# Designing a minibinder against a YkoF domain protein

The target is a putative thiamin/hydroxymethyl pyrimidine-binding YkoF domain protein from Candidatus Hakubella thermalkaliphila, possibly a single domain of it. The binding site spans a set of strands and their neighbouring loops and helices.

Target sequence: MMMAQVSLYPLAQEDLNPAIEEVWKTFKERGLQYRITPMSTCVWAEEDGRVFSALEEAFARARAHGSAVMVMTVTSGGKVKALLEYL

The binder has 64 residues and three helices.

Starting sequence: SNQERLKRVLKEVQKALDAGDIERGAKLIVDDAIAQFKMIGGDLSKEEQQAQLDAVVEALKAMQ

This is the structural model for those sequences.
Amino acid sequence: MMMAQVSLYPLAQEDLNPAIEEVWKTFKERGLQYRITPMSTCVWAEEDGRVFSALEEAFARARAHGSAVMVMTVTSGGKVKALLEYL
Amino acid sequence: SNQERLKRVLKEVQKALDAGDIERGAKLIVDDAIAQFKMIGGDLSKEEQQAQLDAVVEALKAMQ
Repeated sequence: MMMAQVSLYPLAQEDLNPAIEEVWKTFKERGLQYRITPMSTCVWAEEDGRVFSALEEAFARARAHGSAVMVMTVTSGGKVKALLEYL
Repeated sequence: SNQERLKRVLKEVQKALDAGDIERGAKLIVDDAIAQFKMIGGDLSKEEQQAQLDAVVEALKAMQ
């Protein structure tokens, strides 16, 4: 099991929502479990490849709106459950 | 609001990038992302934080 906290920083854009919404839309379309936090999104799955593949697509779709930085903090193993309860 | 915080962070990031200060722009992003991770109970070592900063510096340089 792997969890990623994903923070997207759209650059030089007046409206940040179009780029950020592509990230959530990607997770939803791929059937991943995710939770939107105030400034980031936590996404998790049993198989690490599902998370990484989704992040690759999410970043590509977000960049269609302009330049962006995506920061991902990933964790795995037994700590994932504890972090999810904190949410 | 947290959206207002993101807008303020991005305003300072863009100011740094416009001035050619890539390292400052990267630090602003990484400090914000680490703070958000800590708010959900996460933790990063000093070494892990430095690795994130280095990665964002390189990503921003590649955009130039």

All structures and binding outcomes here are computed, and none was measured in an experiment. Each trial alters the baseline, meaning the best design so far, and is compared with it.

## Trial 1: Q3->Y/L6->I

Q: Does Q3->Y/L6->I improve complementarity at the interface?

A: No, predicted binding worsens. In the baseline's first helix, Q3 grazes target N17, and L6 rests against target Y9 and L16. The variant cannot be placed reliably on the target, so its contacts are unknown, and neither change can be blamed alone.

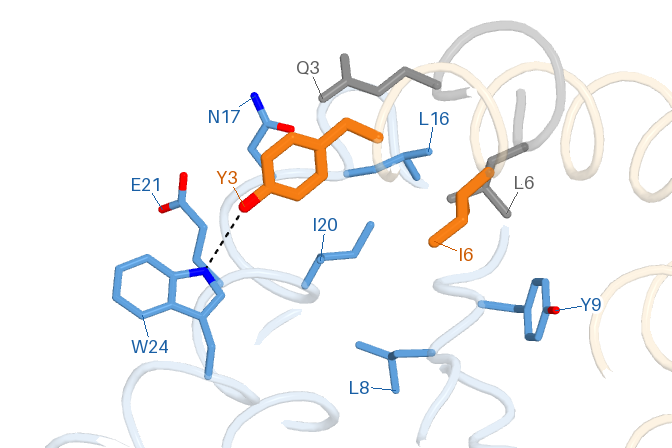
Q3->Y/L6->I near target Y9, L16 and N17, with old side chains gray, new ones orange and target residues blue. In every panel, a dashed line is a polar contact in that particular model; the text goes by what most predictions agree on, which may be fewer bonds.

## Trial 2: F37->W

Q: Does the binder bind the target better with F37->W?

A: Yes, it is predicted to bind better. In helix 2, binder F37 lies against target Q5 and T73. Tryptophan keeps these and reaches target M3, T75 and L83. Its larger ring probably covers the surface more fully, outweighing the hydrogen bonds lost elsewhere to target Q5 and T73. This becomes the baseline.

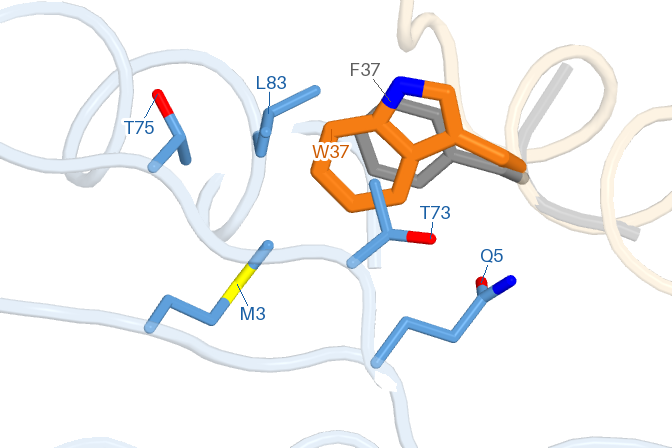
F37->W with target M3, Q5, T73, T75 and L83.

## Trial 3: L10->R/I40->E

Q: Imagine a binder differing from the baseline only by L10->R/I40->E. How would its affinity compare?

A: Predicted affinity is far lower. Binder L10 normally meets target Y9 and L16, and binder I40 meets target L87. The variant yields no dependable complex. Putting charges against these largely nonpolar partners is a plausible cause, though the two changes cannot be separated.

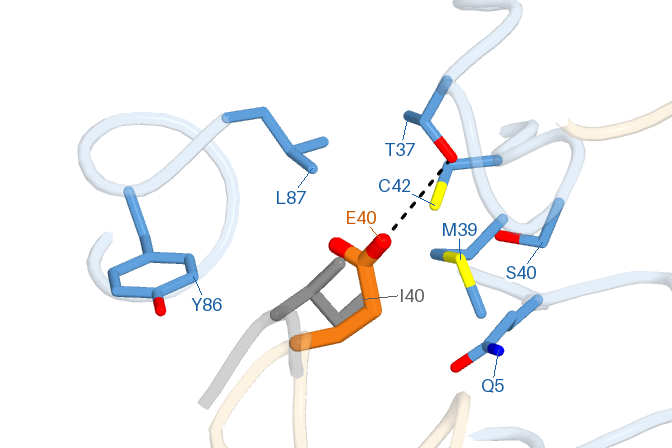
I40->E with target Q5, T37, Y86 and L87.

## Trial 4: V9->L/K11->A

Q: What's the likely effect of V9->L/K11->A?

A: A gain in binding is predicted. Binder V9 has no lasting target contact, whereas the longer leucine reaches the ring of target Y9. Binder position 11 makes no stable contact as lysine or alanine. The new packing may help, but contacts also shift elsewhere and neither change is tested alone. Both enter the baseline.

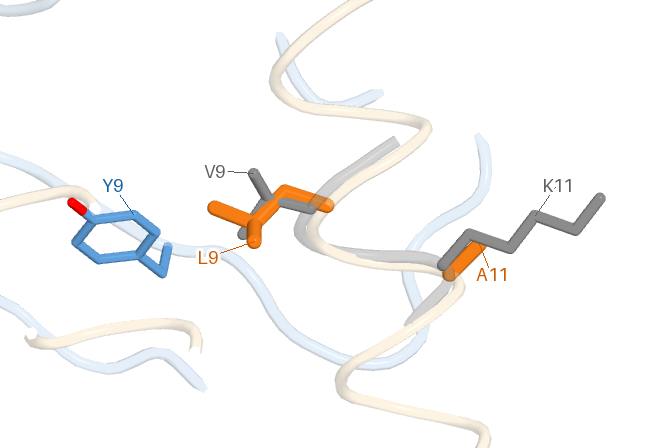
V9->L/K11->A with target Y9.

## Trial 5: L9->M/M63->P

Q: Does L9->M/M63->P retain, exceed or fall short of the baseline's binding?

A: It is predicted to fall short. Methionine at binder position 9 still meets target Y9, while proline at 63 gives up light contact with target L11, S67, A68 and V69. Proline may also unsettle the end of helix 3, although either change could be responsible.

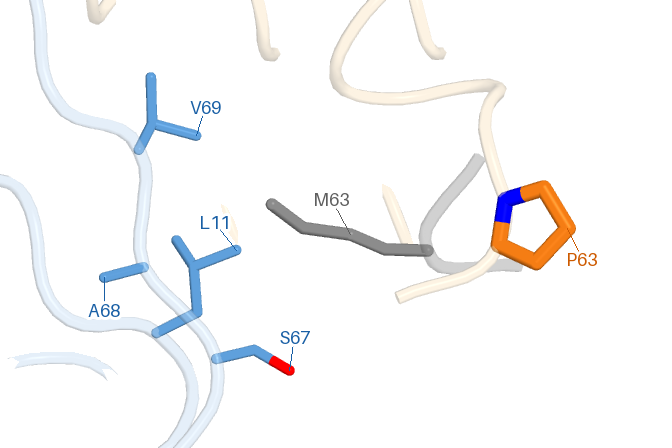
M63->P with target L11, S67, A68 and V69.

## Trial 6: L53->F

Q: Does L53->F improve the fit with the target?

A: No, computed binding is essentially unchanged. Neither side chain at this helix 3 position engages the target steadily, so the ring apparently adds nothing to the interface. The baseline keeps leucine.

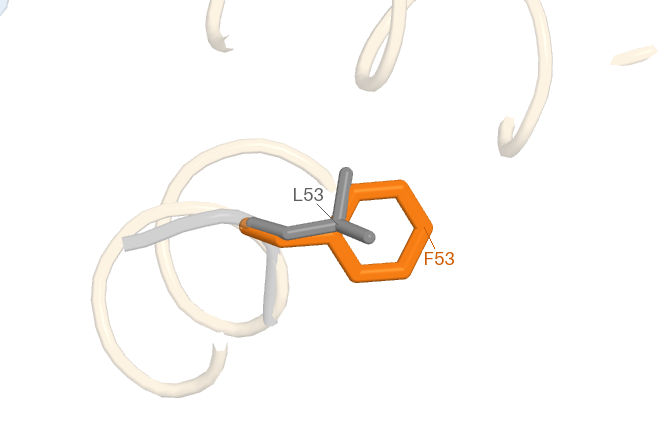
L53->F, with no target residue near enough to draw.

## Trial 7: L44->F

Q: Does the binder bind better with L44->F?

A: No, it is predicted to bind worse. Binder L44, in a loop, only brushes target T73, while phenylalanine settles against it. Contacts with target S7 and L87 also appear elsewhere. These gains do not explain the loss.

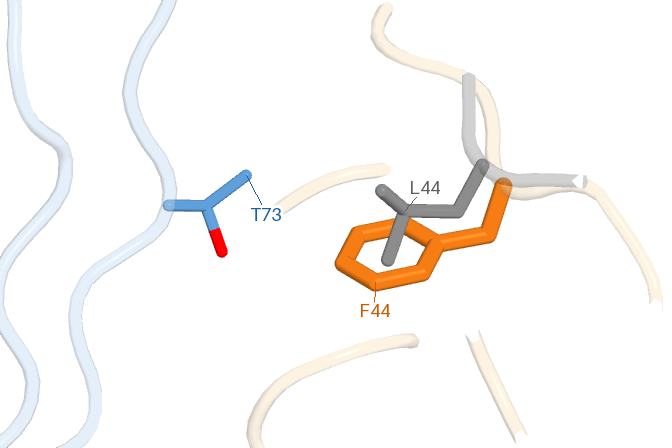
L44->F with target T73.

## Trial 8: L6->N

Q: Suppose the only difference from the baseline is L6->N. How would affinity compare?

A: Modelled affinity is lower. Binder L6 sits against target Y9 and L16, but asparagine merely skims target L16 and M39. Binder K7 and L9 also lose their packing, despite new contacts further along helix 1. A small polar side chain seems poorly suited to this hydrophobic patch.

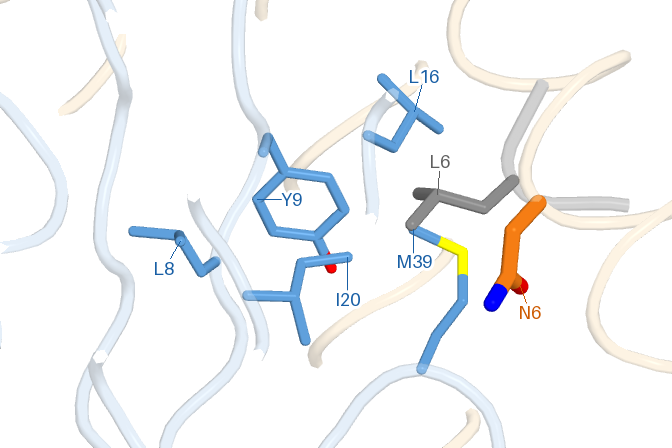
L6->N with target Y9, L16 and M39.

## Trial 9: I29->Y

Q: What effect is I29->Y likely to have?

A: A large loss in binding is predicted. Binder I29, in helix 2, nestles against target Y9 and V69. With tyrosine, no trustworthy bound arrangement emerges. The space may suit a compact aliphatic group better than a long ring with a polar tip.

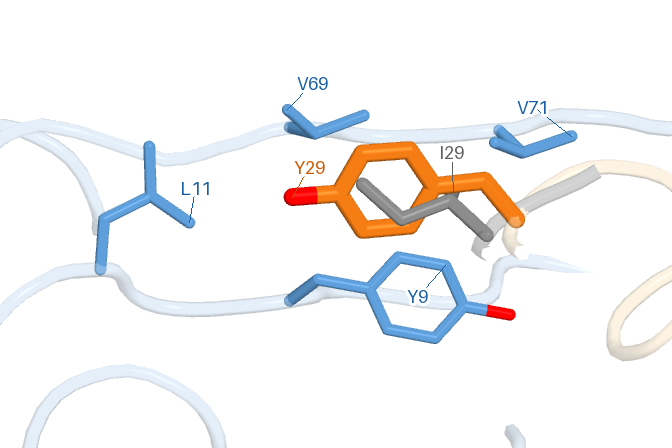
I29->Y with target Y9, L11, V69 and V71.

## Trial 10: L10->N

Q: Does the L10->N variant retain, exceed or fall short of the baseline's binding?

A: It falls far short in the prediction. Binder L10 covers target Y9, P10 and L16. Asparagine keeps the L16 contact and hydrogen-bonds to the P10 backbone, but stops packing against Y9 and P10. The new bond apparently cannot repay the lost hydrophobic burial.

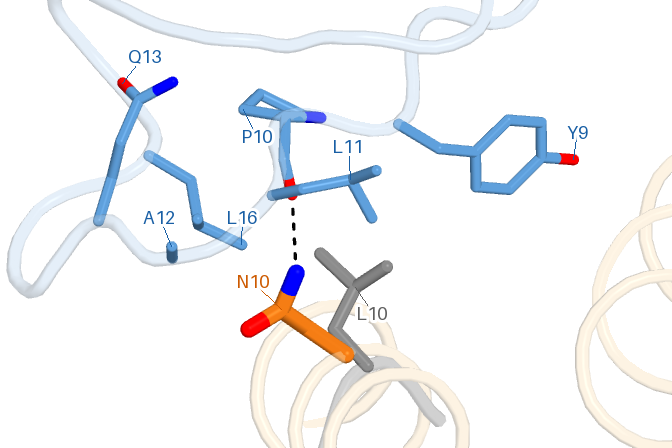
L10->N with target Y9, P10 and L16.

## Trial 11: M39->Q

Q: Does the binder change M39->Q improve complementarity?

A: No, predicted binding stays about the same. Binder M39, in helix 2, leans on the target's own M39, while glutamine only grazes target Y86. Binder I40 gains contact with target L87, which may compensate. The baseline keeps methionine.

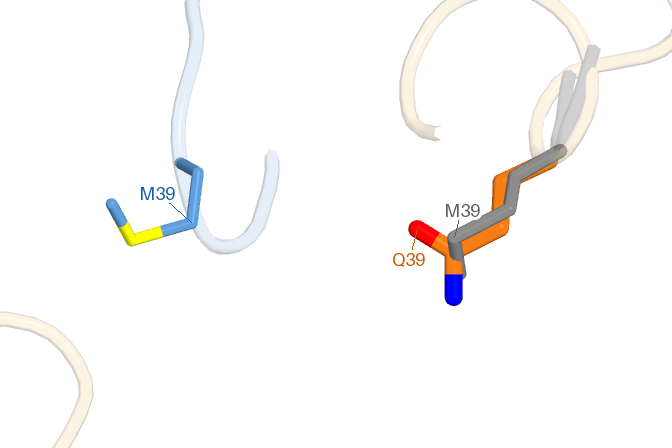
Binder M39->Q with target M39.

## Trial 12: W37->M

Q: Is the target bound better with W37->M?

A: No, predicted binding is far worse. Binder W37 spans target M3, Q5, T73, T75 and L83, of which methionine keeps only T73. Binder V56 also parts from target V69. Together with the phenylalanine comparison, this suggests that a broad aromatic face matters here beyond hydrophobicity alone.

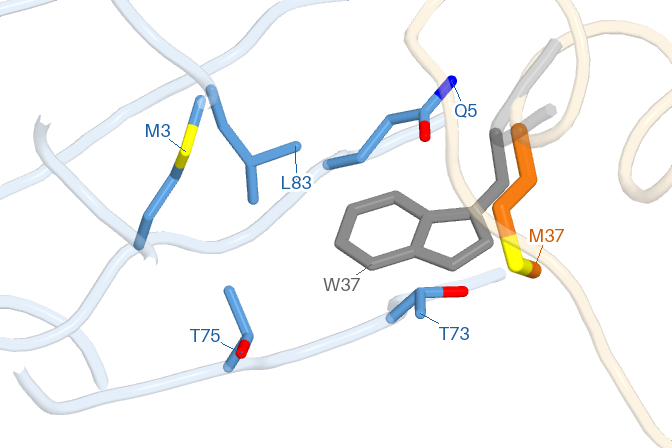
W37->M with target M3, Q5, T73, T75 and L83.

## Trial 13: L6->F/I40->R

Q: Imagine the baseline with L6->F/I40->R. How would its affinity compare?

A: Computed affinity is much lower. Phenylalanine preserves binder L6's contacts with target Y9 and L16. Arginine replaces binder I40's glancing contacts with hydrogen bonds to target Q5, T37 and S40, plus packing against Q5 and C42. However, binder Q3, K7 and L9 lose contacts. Burying a charge or displacing helix 1 could be costly, but neither change is isolated.

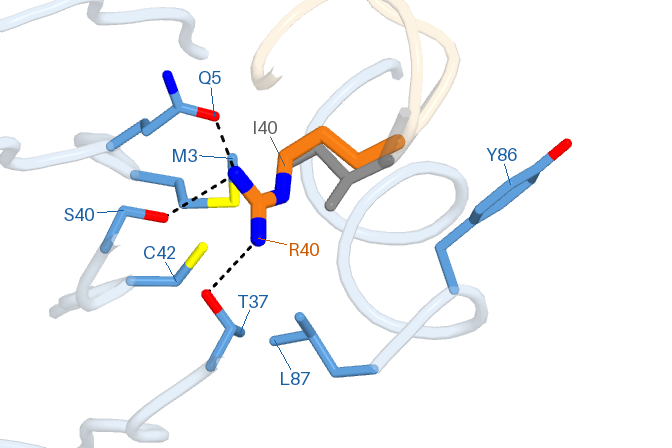
I40->R with target Q5, T37, S40 and C42.

## Trial 14: Q36->I

Q: What's the likely effect of Q36->I?

A: No real difference in binding is predicted. Binder Q36, in helix 2, hydrogen-bonds to target Y9 and the backbone of target M39 and S40. Isoleucine loses those bonds, keeps the packing against M39 and adds target Q5. The bonds seem to offer little advantage over this packing. The baseline is unchanged.

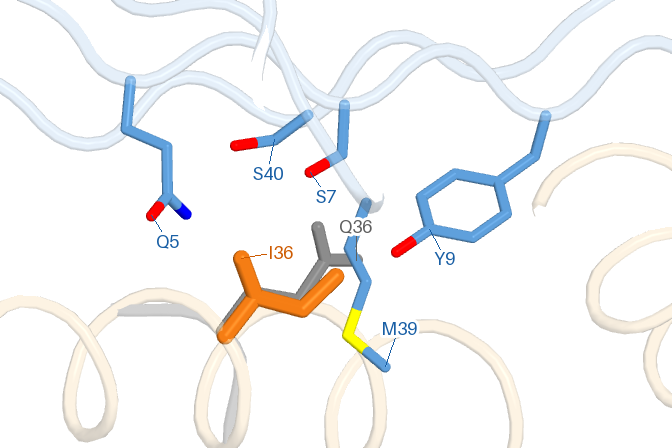
Q36->I with target Q5, Y9, M39 and S40.

## Trial 15: Q36->G

Q: Does Q36->G retain, exceed or fall short of the baseline's binding?

A: It is predicted to exceed it by a wide margin. Glycine gives up glutamine's hydrogen bonds and only brushes target Q5 and M39. However, the backbones of binder A33 and W37 now hydrogen-bond to target Q5, and binder A35 meets target M39. Removing the side chain probably lets helix 2 sit closer than glutamine or isoleucine allows. This becomes the baseline.

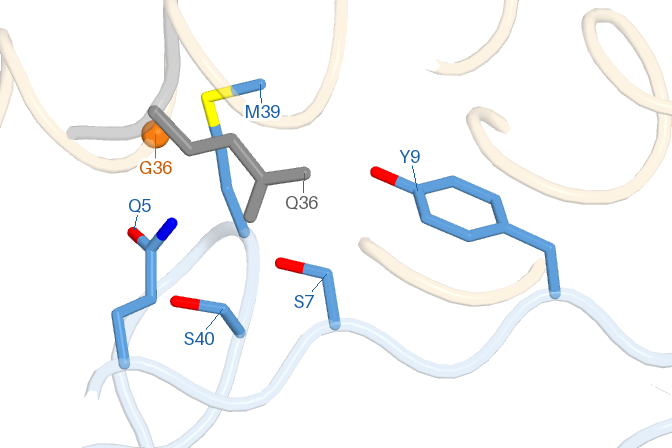
Q36->G with target Q5, Y9, M39 and S40.

## Trial 16: D32->N/L44->A

Q: Does D32->N/L44->A improve complementarity at the interface?

A: No, modelled binding worsens. In helix 2, asparagine keeps binder D32's hydrogen bond and packing with target Y9, while alanine loses binder L44's faint contact with target T73. Elsewhere, hydrogen bonds to target M39 and T73 disappear, as does packing against target V69. These indirect losses may matter, but cannot be assigned to either change.

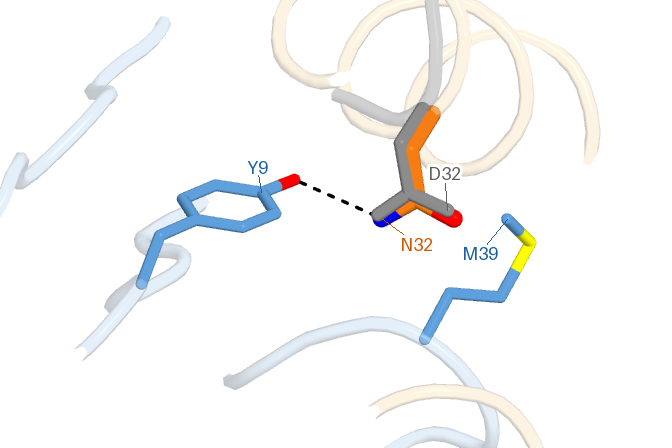
D32->N with target Y9 and M39.

## The resulting design

The best design comes from trial 15 and carries V9->L/K11->A/Q36->G/F37->W. It is predicted to bind far better than the start, with a confidently modelled interface.

Final sequence: SNQERLKRLLAEVQKALDAGDIERGAKLIVDDAIAGWKMIGGDLSKEEQQAQLDAVVEALKAMQ

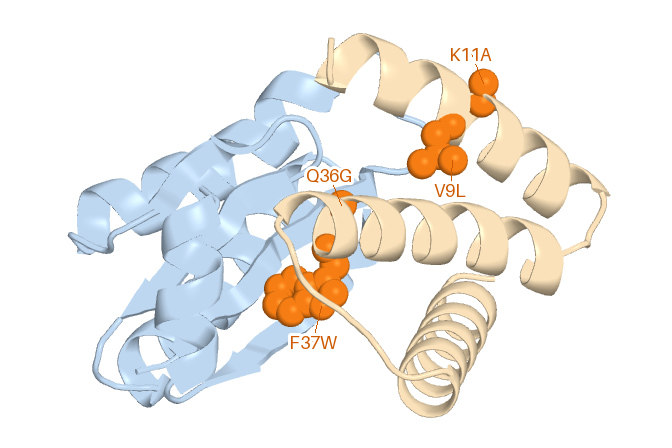
The final complex, with the target pale blue, the binder pale orange and side chains that differ from the start as orange spheres.

## What this target wants from a binder

The predictions favor hydrophobic packing around target Y9, P10, L16 and V69, supplied by binder L6, L10 and I29, with binder D32 hydrogen-bonding to Y9. Leucine at binder position 9 joins this cluster, though its benefit is seen only alongside K11->A.

On helix 2, they favor tryptophan at 37, covering the surface from target M3 to L83, and glycine at 36, which appears to let the binder backbone reach target Q5. Binder positions 39 and 53 tolerate the changes tried.

They argue against asparagine at binder position 6 or 10, tyrosine at 29, smaller side chains at 37 and phenylalanine at 44. Charges at 10 or 40 and proline at 63 are also suspect, though tried only in pairs. Overall, the predictions favor preserved hydrophobic packing and a close backbone fit over extra side-chain hydrogen bonds.